# Side-chain requirements of a minibinder against an ArpU family transcriptional regulator

The site on this ArpU family transcriptional regulator poses a mixed chemical problem. An exposed strand offers backbone hydrogen bonds, while the surrounding helices and loops interleave nonpolar side chains with acidic and basic ones. The 93-residue minibinder must cover the nonpolar surface without stranding charges away from water or a partner.

Target sequence: MDYGMDIDTEKTARIVERFLTHDLERYLRYAGKHRLDLASPKADITGISGSNGNAQEIKLLRNLEAQAVVKAVDLTLLNCSNSSRTPVQTILVELYVKEKSNWAVAQMVGYSSSRFREIKRYALCEFADRFDHWQVVAKVGKFIDLHCYK

Starting binder sequence: SEEEEKRRFAERVEREAEALVREELGDEIELLSLKAVVIQEDPDRELVLVNVRYRDGGKVKDYTFQFGYEHTSASVIPKLVVKYIRRVLAHDR

Co-folded model of the target and the binder:
Amino acid sequence: MDYGMDIDTEKTARIVERFLTHDLERYLRYAGKHRLDLASPKADITGISGSNGNAQEIKLLRNLEAQAVVKAVDLTLLNCSNSSRTPVQTILVELYVKEKSNWAVAQMVGYSSSRFREIKRYALCEFADRFDHWQVVAKVGKFIDLHCYK
Amino acid sequence: SEEEEKRRFAERVEREAEALVREELGDEIELLSLKAVVIQEDPDRELVLVNVRYRDGGKVKDYTFQFGYEHTSASVIPKLVVKYIRRVLAHDR
């Protein structure tokens, strides 16, 4: 049942941005992936851990969990909407995969900086909404809720 | 004290989430355990972890849910746990 809880869109967007810019770095490192591997039209995200020996079993489990999180991020980006007015996927990929500046991406999608700020907030919230589903599909064992609720 | 407050928060989450899971999902799953704790993830960030173990048919499932402590109330987390378990159940069909 959806309990109809309202989200704080400003705070949710900040949580998602922190996740995509800070938390994701560690997941990528443990998964053996680069940021540029995300949402690639030519690449499926596949992680290979190079751990050897039995003393590395804890690192293997950590790395497998990171691979699931990275897969969930990849699927979320690939499945975000991308209309001409609200190009959520483009915005998120250009900002957080390709690491372009807000100004460069605003120019690319044709918005003033103030309008872009609004659309970016919308895009980050869409990521949070869709990420819930893709974590289930990717078999993430430690579910991450990126929403802030009122 | 902050530590006592976090302990009370976790205890409330455990009690209320267990009750809500049993009330909402008791006809679909058998709840085995539910534990909650507040941890320090980073110097400036605390998380609520909720571990749930349940049986769905003949299979035991074990999930941990992660919420931001500063922006998720103890009364909201039980509802989110139920919502996420329902999402898992729908996917497993």

All structures and binding outcomes described here are computed, not measured. In the starting design, which is the first lead, binder strand 3 pairs with the target backbone at Gly141, Phe143 and Asp145. Binder helix 2 lies against the target's N-terminal loop and the helix bearing Asp132.

## 1. H71L and K79I

Together, H71L and K79I are predicted to destabilize the complex severely. In the current lead, the binder's loop residue His71 rests against target Ile15 and Cys148, and Lys79 on helix 2 lies along target Tyr3 and Met5. The double mutant cannot be placed reliably on the target, and this step does not separate the two mutations. Neither is kept.

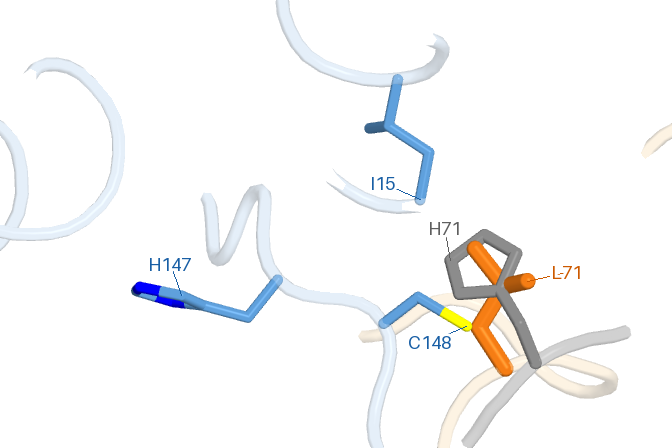
H71L near target Ile15, His147 and Cys148, with the old side chain in gray, the new one in orange and target residues in blue. Only one of the repeated predictions is pictured each time, with dashes for its possible hydrogen bonds; a bond that most other predictions lack is treated as absent in the text.

## 2. K83L and Y84V

With K83L and Y84V on helix 2, the design is expected to be a much stronger binder, and it becomes the current lead. Lys83 has no stable partner, whereas Leu83 reaches target Tyr3. Val84 gives up the tyrosine's hydrogen bonds to target Asp132 and Asp145 and meets target Phe143 instead, while a few other contacts lapse. Added nonpolar packing may explain the gain, but neither mutation can be credited alone.

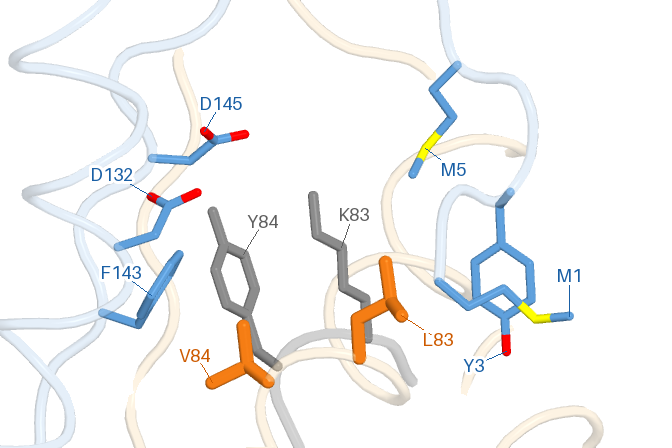
K83L and Y84V with target Tyr3, Met5, Asp132, Phe143 and Asp145.

## 3. Y63S

Y63S, on strand 3, is computed to be highly unfavorable and is dropped. Tyr63 covers target Gly141 at one end of the strand pairing, but the short serine makes no lasting contact. New contacts from binder Thr64 to target Lys142 and from binder Thr72 to target Tyr149 do not compensate, which suggests that this lead relies on the ring's coverage.

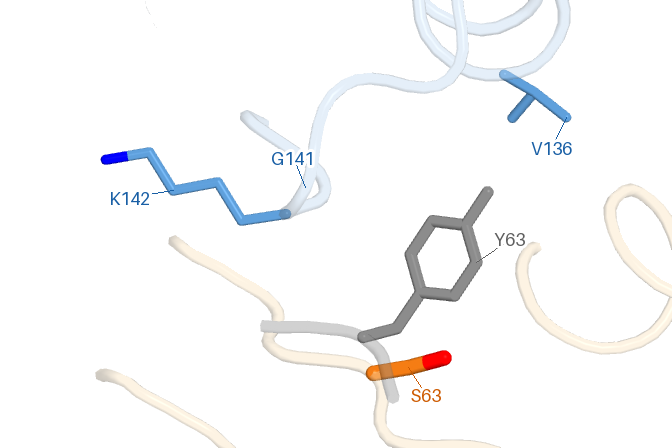
Y63S beside target Val136, Gly141 and Lys142.

## 4. V88I

The helix 2 mutation V88I is predicted to leave the stability of the complex about the same. Valine and isoleucine both sit against target Val136, and the extra carbon finds no new partner. The current lead keeps Val88.

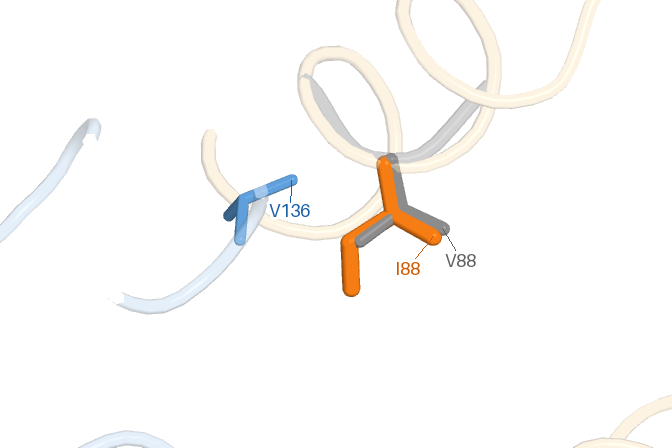
V88I next to target Val136.

## 5. Y63R

A much weaker binder is expected from Y63R, so Tyr63 stays. Arginine only grazes target Gly141, and the threonine contacts seen with serine reappear. In this lead, a long, flexible side chain seems unable to replace the flat ring.

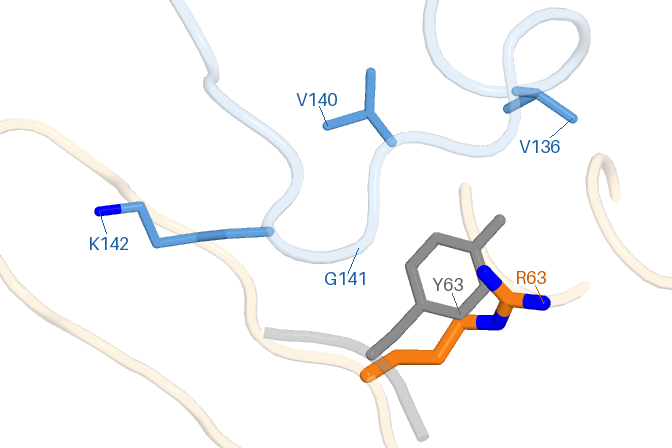
Y63R with target Val136, Val140, Gly141 and Lys142.

## 6. F67V and L80F

Combining F67V with L80F is computed to be very unfavorable, and both are discarded. Phe67 on strand 3 normally lies against target Asp145, and Leu80 on helix 2 against target Met5 and Tyr149. No dependable binding arrangement emerges for the variant. Valine may leave a cavity, or phenylalanine may crowd its neighbors, but the effects cannot be told apart.

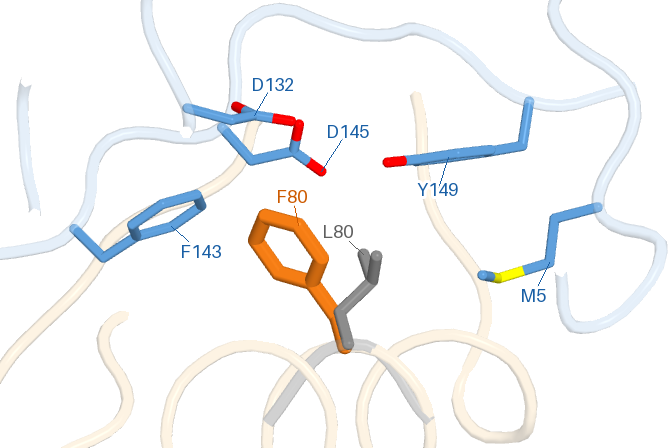
L80F, overlaid on the earlier design's pose, with target Met5, Asp132, Phe143, Asp145 and Tyr149.

## 7. H71Y

H71Y is predicted to destabilize the complex greatly and is not retained. Tyrosine preserves the histidine's contacts with target Ile15 and Cys148 and its backbone hydrogen bond to target Tyr149, and it also reaches target Lys11. These contacts do not explain the loss.

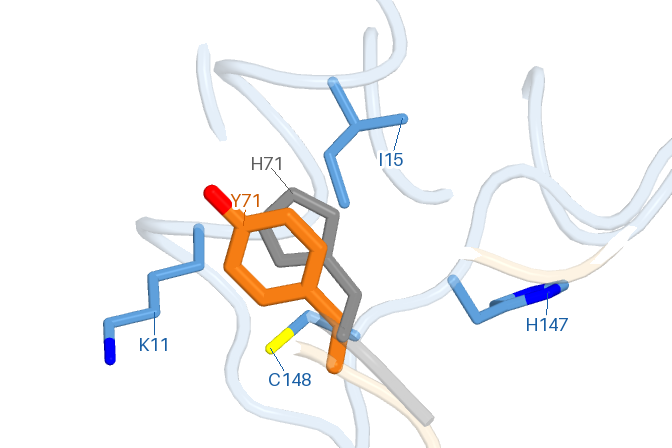
H71Y among target Lys11, Ile15, His147 and Cys148.

## 8. F67V and R87D

The variant carrying F67V and R87D is expected to be a far weaker binder, leaving the current lead in place. In that lead, Phe67 contacts target Asp145 and Arg87 on helix 2 contacts target Val136, while the variant's position on the target is uncertain. Asp87 could be repelled by nearby target Asp132. However, F67V is shared with step 6 and might account for both results.

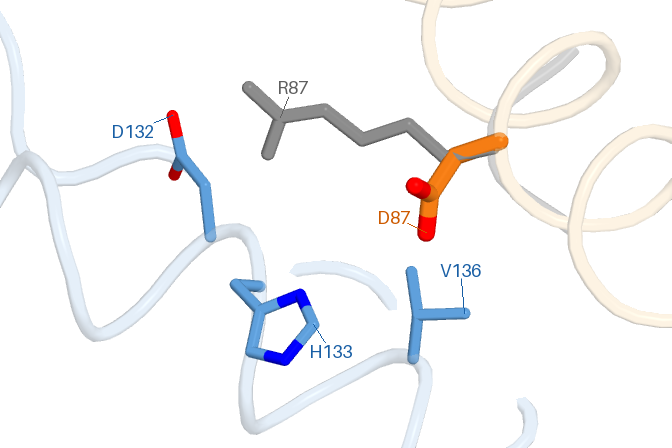
R87D, superimposed on the earlier design's pose, near target Asp132, His133 and Val136.

## 9. K79N

K79N is computed to be strongly unfavorable, and Lys79 remains. The lysine stretches along target Tyr3 and Met5, whereas asparagine holds on to neither. Lysine's methylene groups probably supply a nonpolar surface that the short, polar amide lacks.

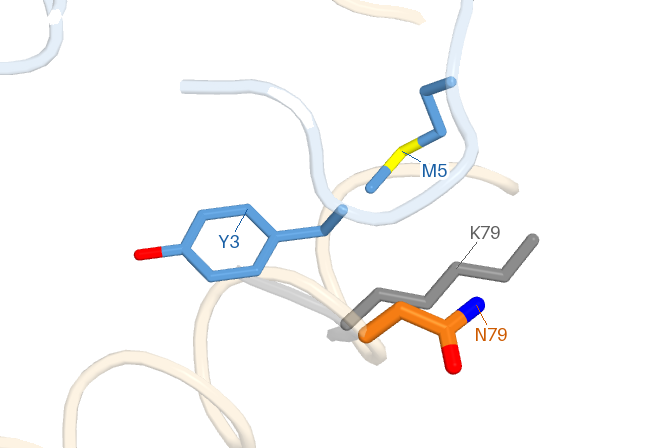
K79N opposite target Tyr3 and Met5.

## 10. K79V

At the same position, K79V is predicted to destabilize the complex sharply and is set aside. No trustworthy bound structure results, so the fate of the contacts with target Tyr3 and Met5 is unknown. Nonpolar character alone appears insufficient: valine is short, and its β-branching suits a helix poorly.

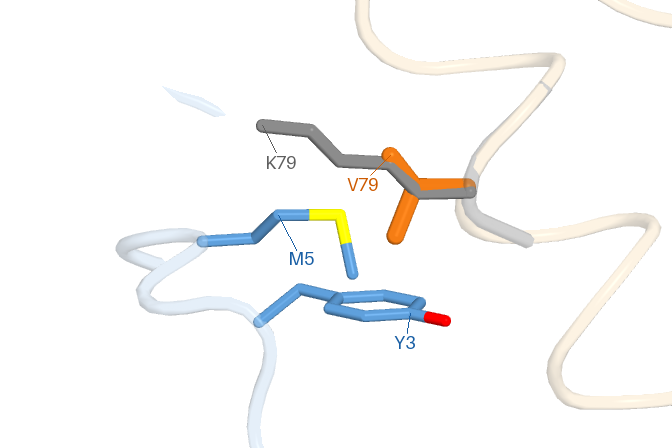
K79V, placed on the earlier design's pose, with target Tyr3 and Met5.

## 11. S73P

The loop mutation S73P is predicted to stabilize the complex and joins the current lead. Ser73 has no persistent target contact, and Pro73 only brushes target Tyr149 and Lys150. Binder Thr72 also settles against Tyr149, but it does so in several unfavorable variants too. Proline restricts backbone motion, so the benefit may come from holding the loop in a suitable shape.

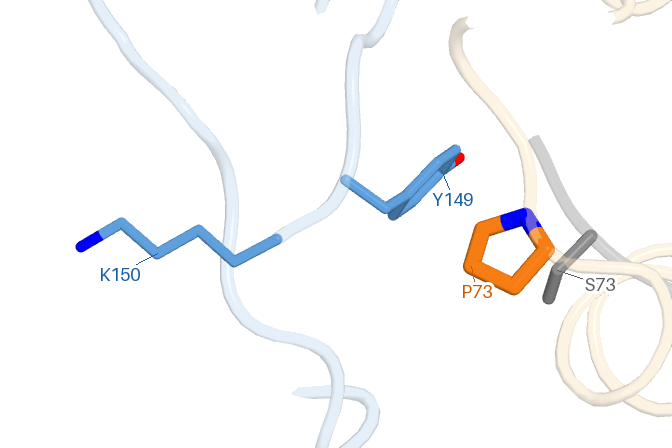
S73P alongside target Tyr149 and Lys150.

## 12. R45D

Reversing a strand 2 charge with R45D is computed to be unfavorable, so Arg45 is kept. The arginine forms a salt bridge with target Asp23 and lies against target Arg18 despite their like charges. Asp45 pairs with Arg18 instead, but the Asp23 bridge disappears, as does the one from binder Asp44 to Arg18. The disrupted network apparently costs more than the relieved repulsion returns.

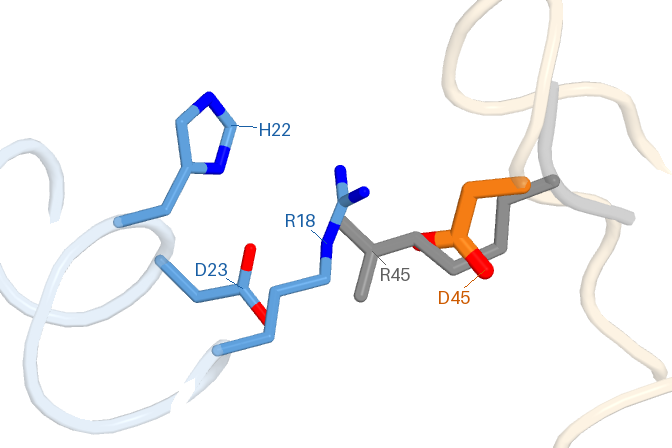
R45D with target Arg18, His22 and Asp23.

## 13. Y63R

Applied to the lead that contains Pro73, Y63R is computed to be roughly neutral and is not adopted. Tyr63 here contacts target Gly141 and Lys142. Arginine again just skims Gly141, while binder Thr64 picks up Lys142. These contacts resemble those of step 5 and do not explain the milder result, although the comparison suggests that Pro73 makes the design more tolerant.

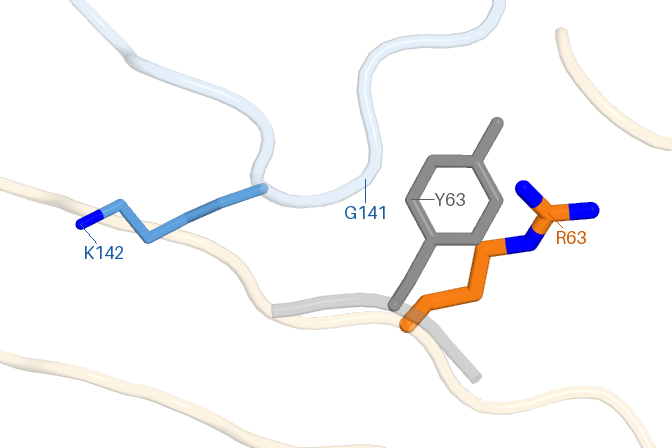
Y63R near target Gly141 and Lys142.

## 14. K79M and L83E

With K79M and L83E, the design is expected to bind about as well as the current lead, which stands. Both positions touch target Tyr3 before and after mutation. Methionine is long and unbranched near the backbone, so the result fits the idea that position 79 needs reach more than charge. The two mutations could offset each other, however, and Pro73 may cushion them.

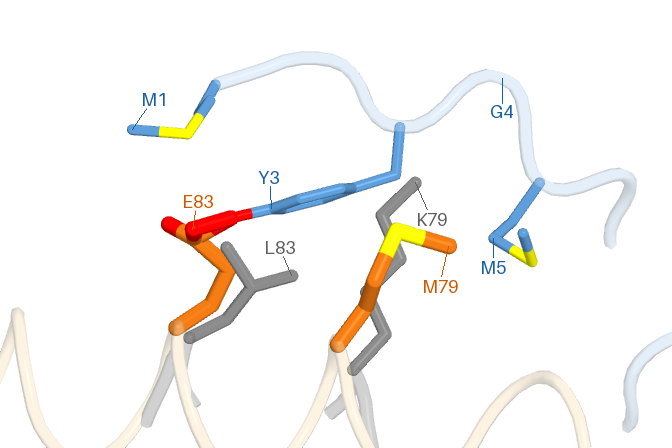
K79M and L83E beside target Met1, Tyr3, Gly4 and Met5.

## 15. V84K

V84K is expected to give a stronger binder and is carried forward. Val84 contacts target Phe143, whereas Lys84 forms salt bridges with target Asp132 and Asp145, the carboxylates that the original tyrosine hydrogen-bonds to. Binder Arg87 also gains contact with target Asp132 and Val136, though binder Val88 leaves Val136. A positive charge between these neighboring acids is the likely source of the improvement.

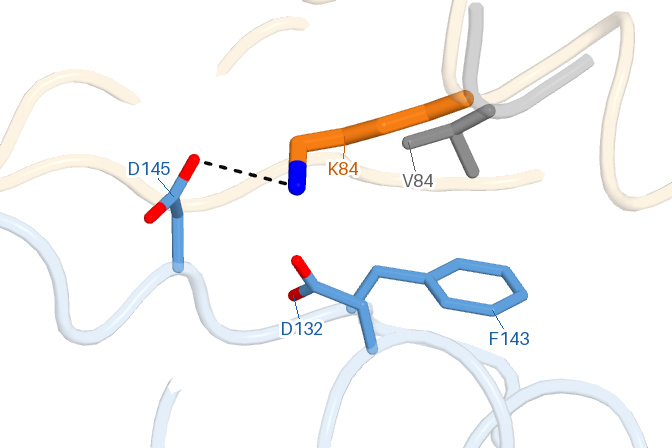
V84K with target Asp132, Phe143 and Asp145.

## The final design and what the target favors

The best design comes from step 15 and differs from the start by S73P, K83L and Y84K. It is expected to be a much stronger binder than the starting design, and its interface is modelled with confidence.

Final binder sequence: SEEEEKRRFAERVEREAEALVREELGDEIELLSLKAVVIQEDPDRELVLVNVRYRDGGKVKDYTFQFGYEHTPASVIPKLVVLKIRRVLAHDR

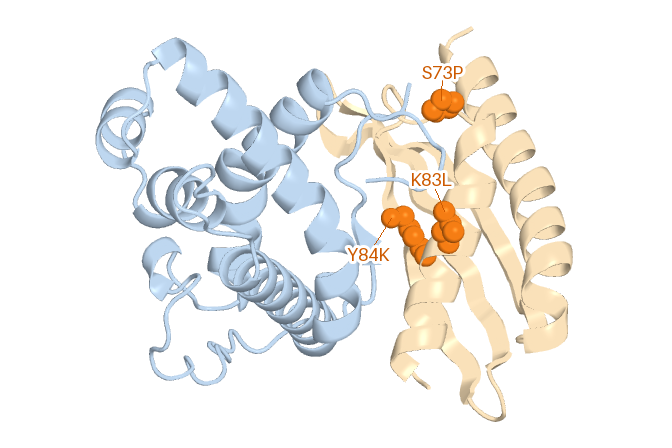
The whole final complex, with the target in pale blue, the binder in pale orange and side chains that differ from the start as orange spheres.

The predictions favor an interface built on backbone pairing through binder Thr64 and Gln66, flanked by aromatic Tyr63 and Phe67, although Phe67 is never mutated alone. On helix 2, they favor lysine at 84 for target Asp132 and Asp145, and a long side chain at 79, even though Lys79 has no steady contact in the final model. Leu80 and Leu83 cover the target's N-terminal loop, but the evidence for them comes only from paired mutations. Elsewhere in the binder, the preferred residues are histidine at 71, proline at 73 and arginine at 45, which pairs with target Asp23.

The predictions disfavor short side chains at 79, tyrosine at 71, aspartate at 45, and F67V combined with either L80F or R87D. Replacing Tyr63 is computed to be very costly in the lead without Pro73, and arginine there brings no predicted gain once the proline is present.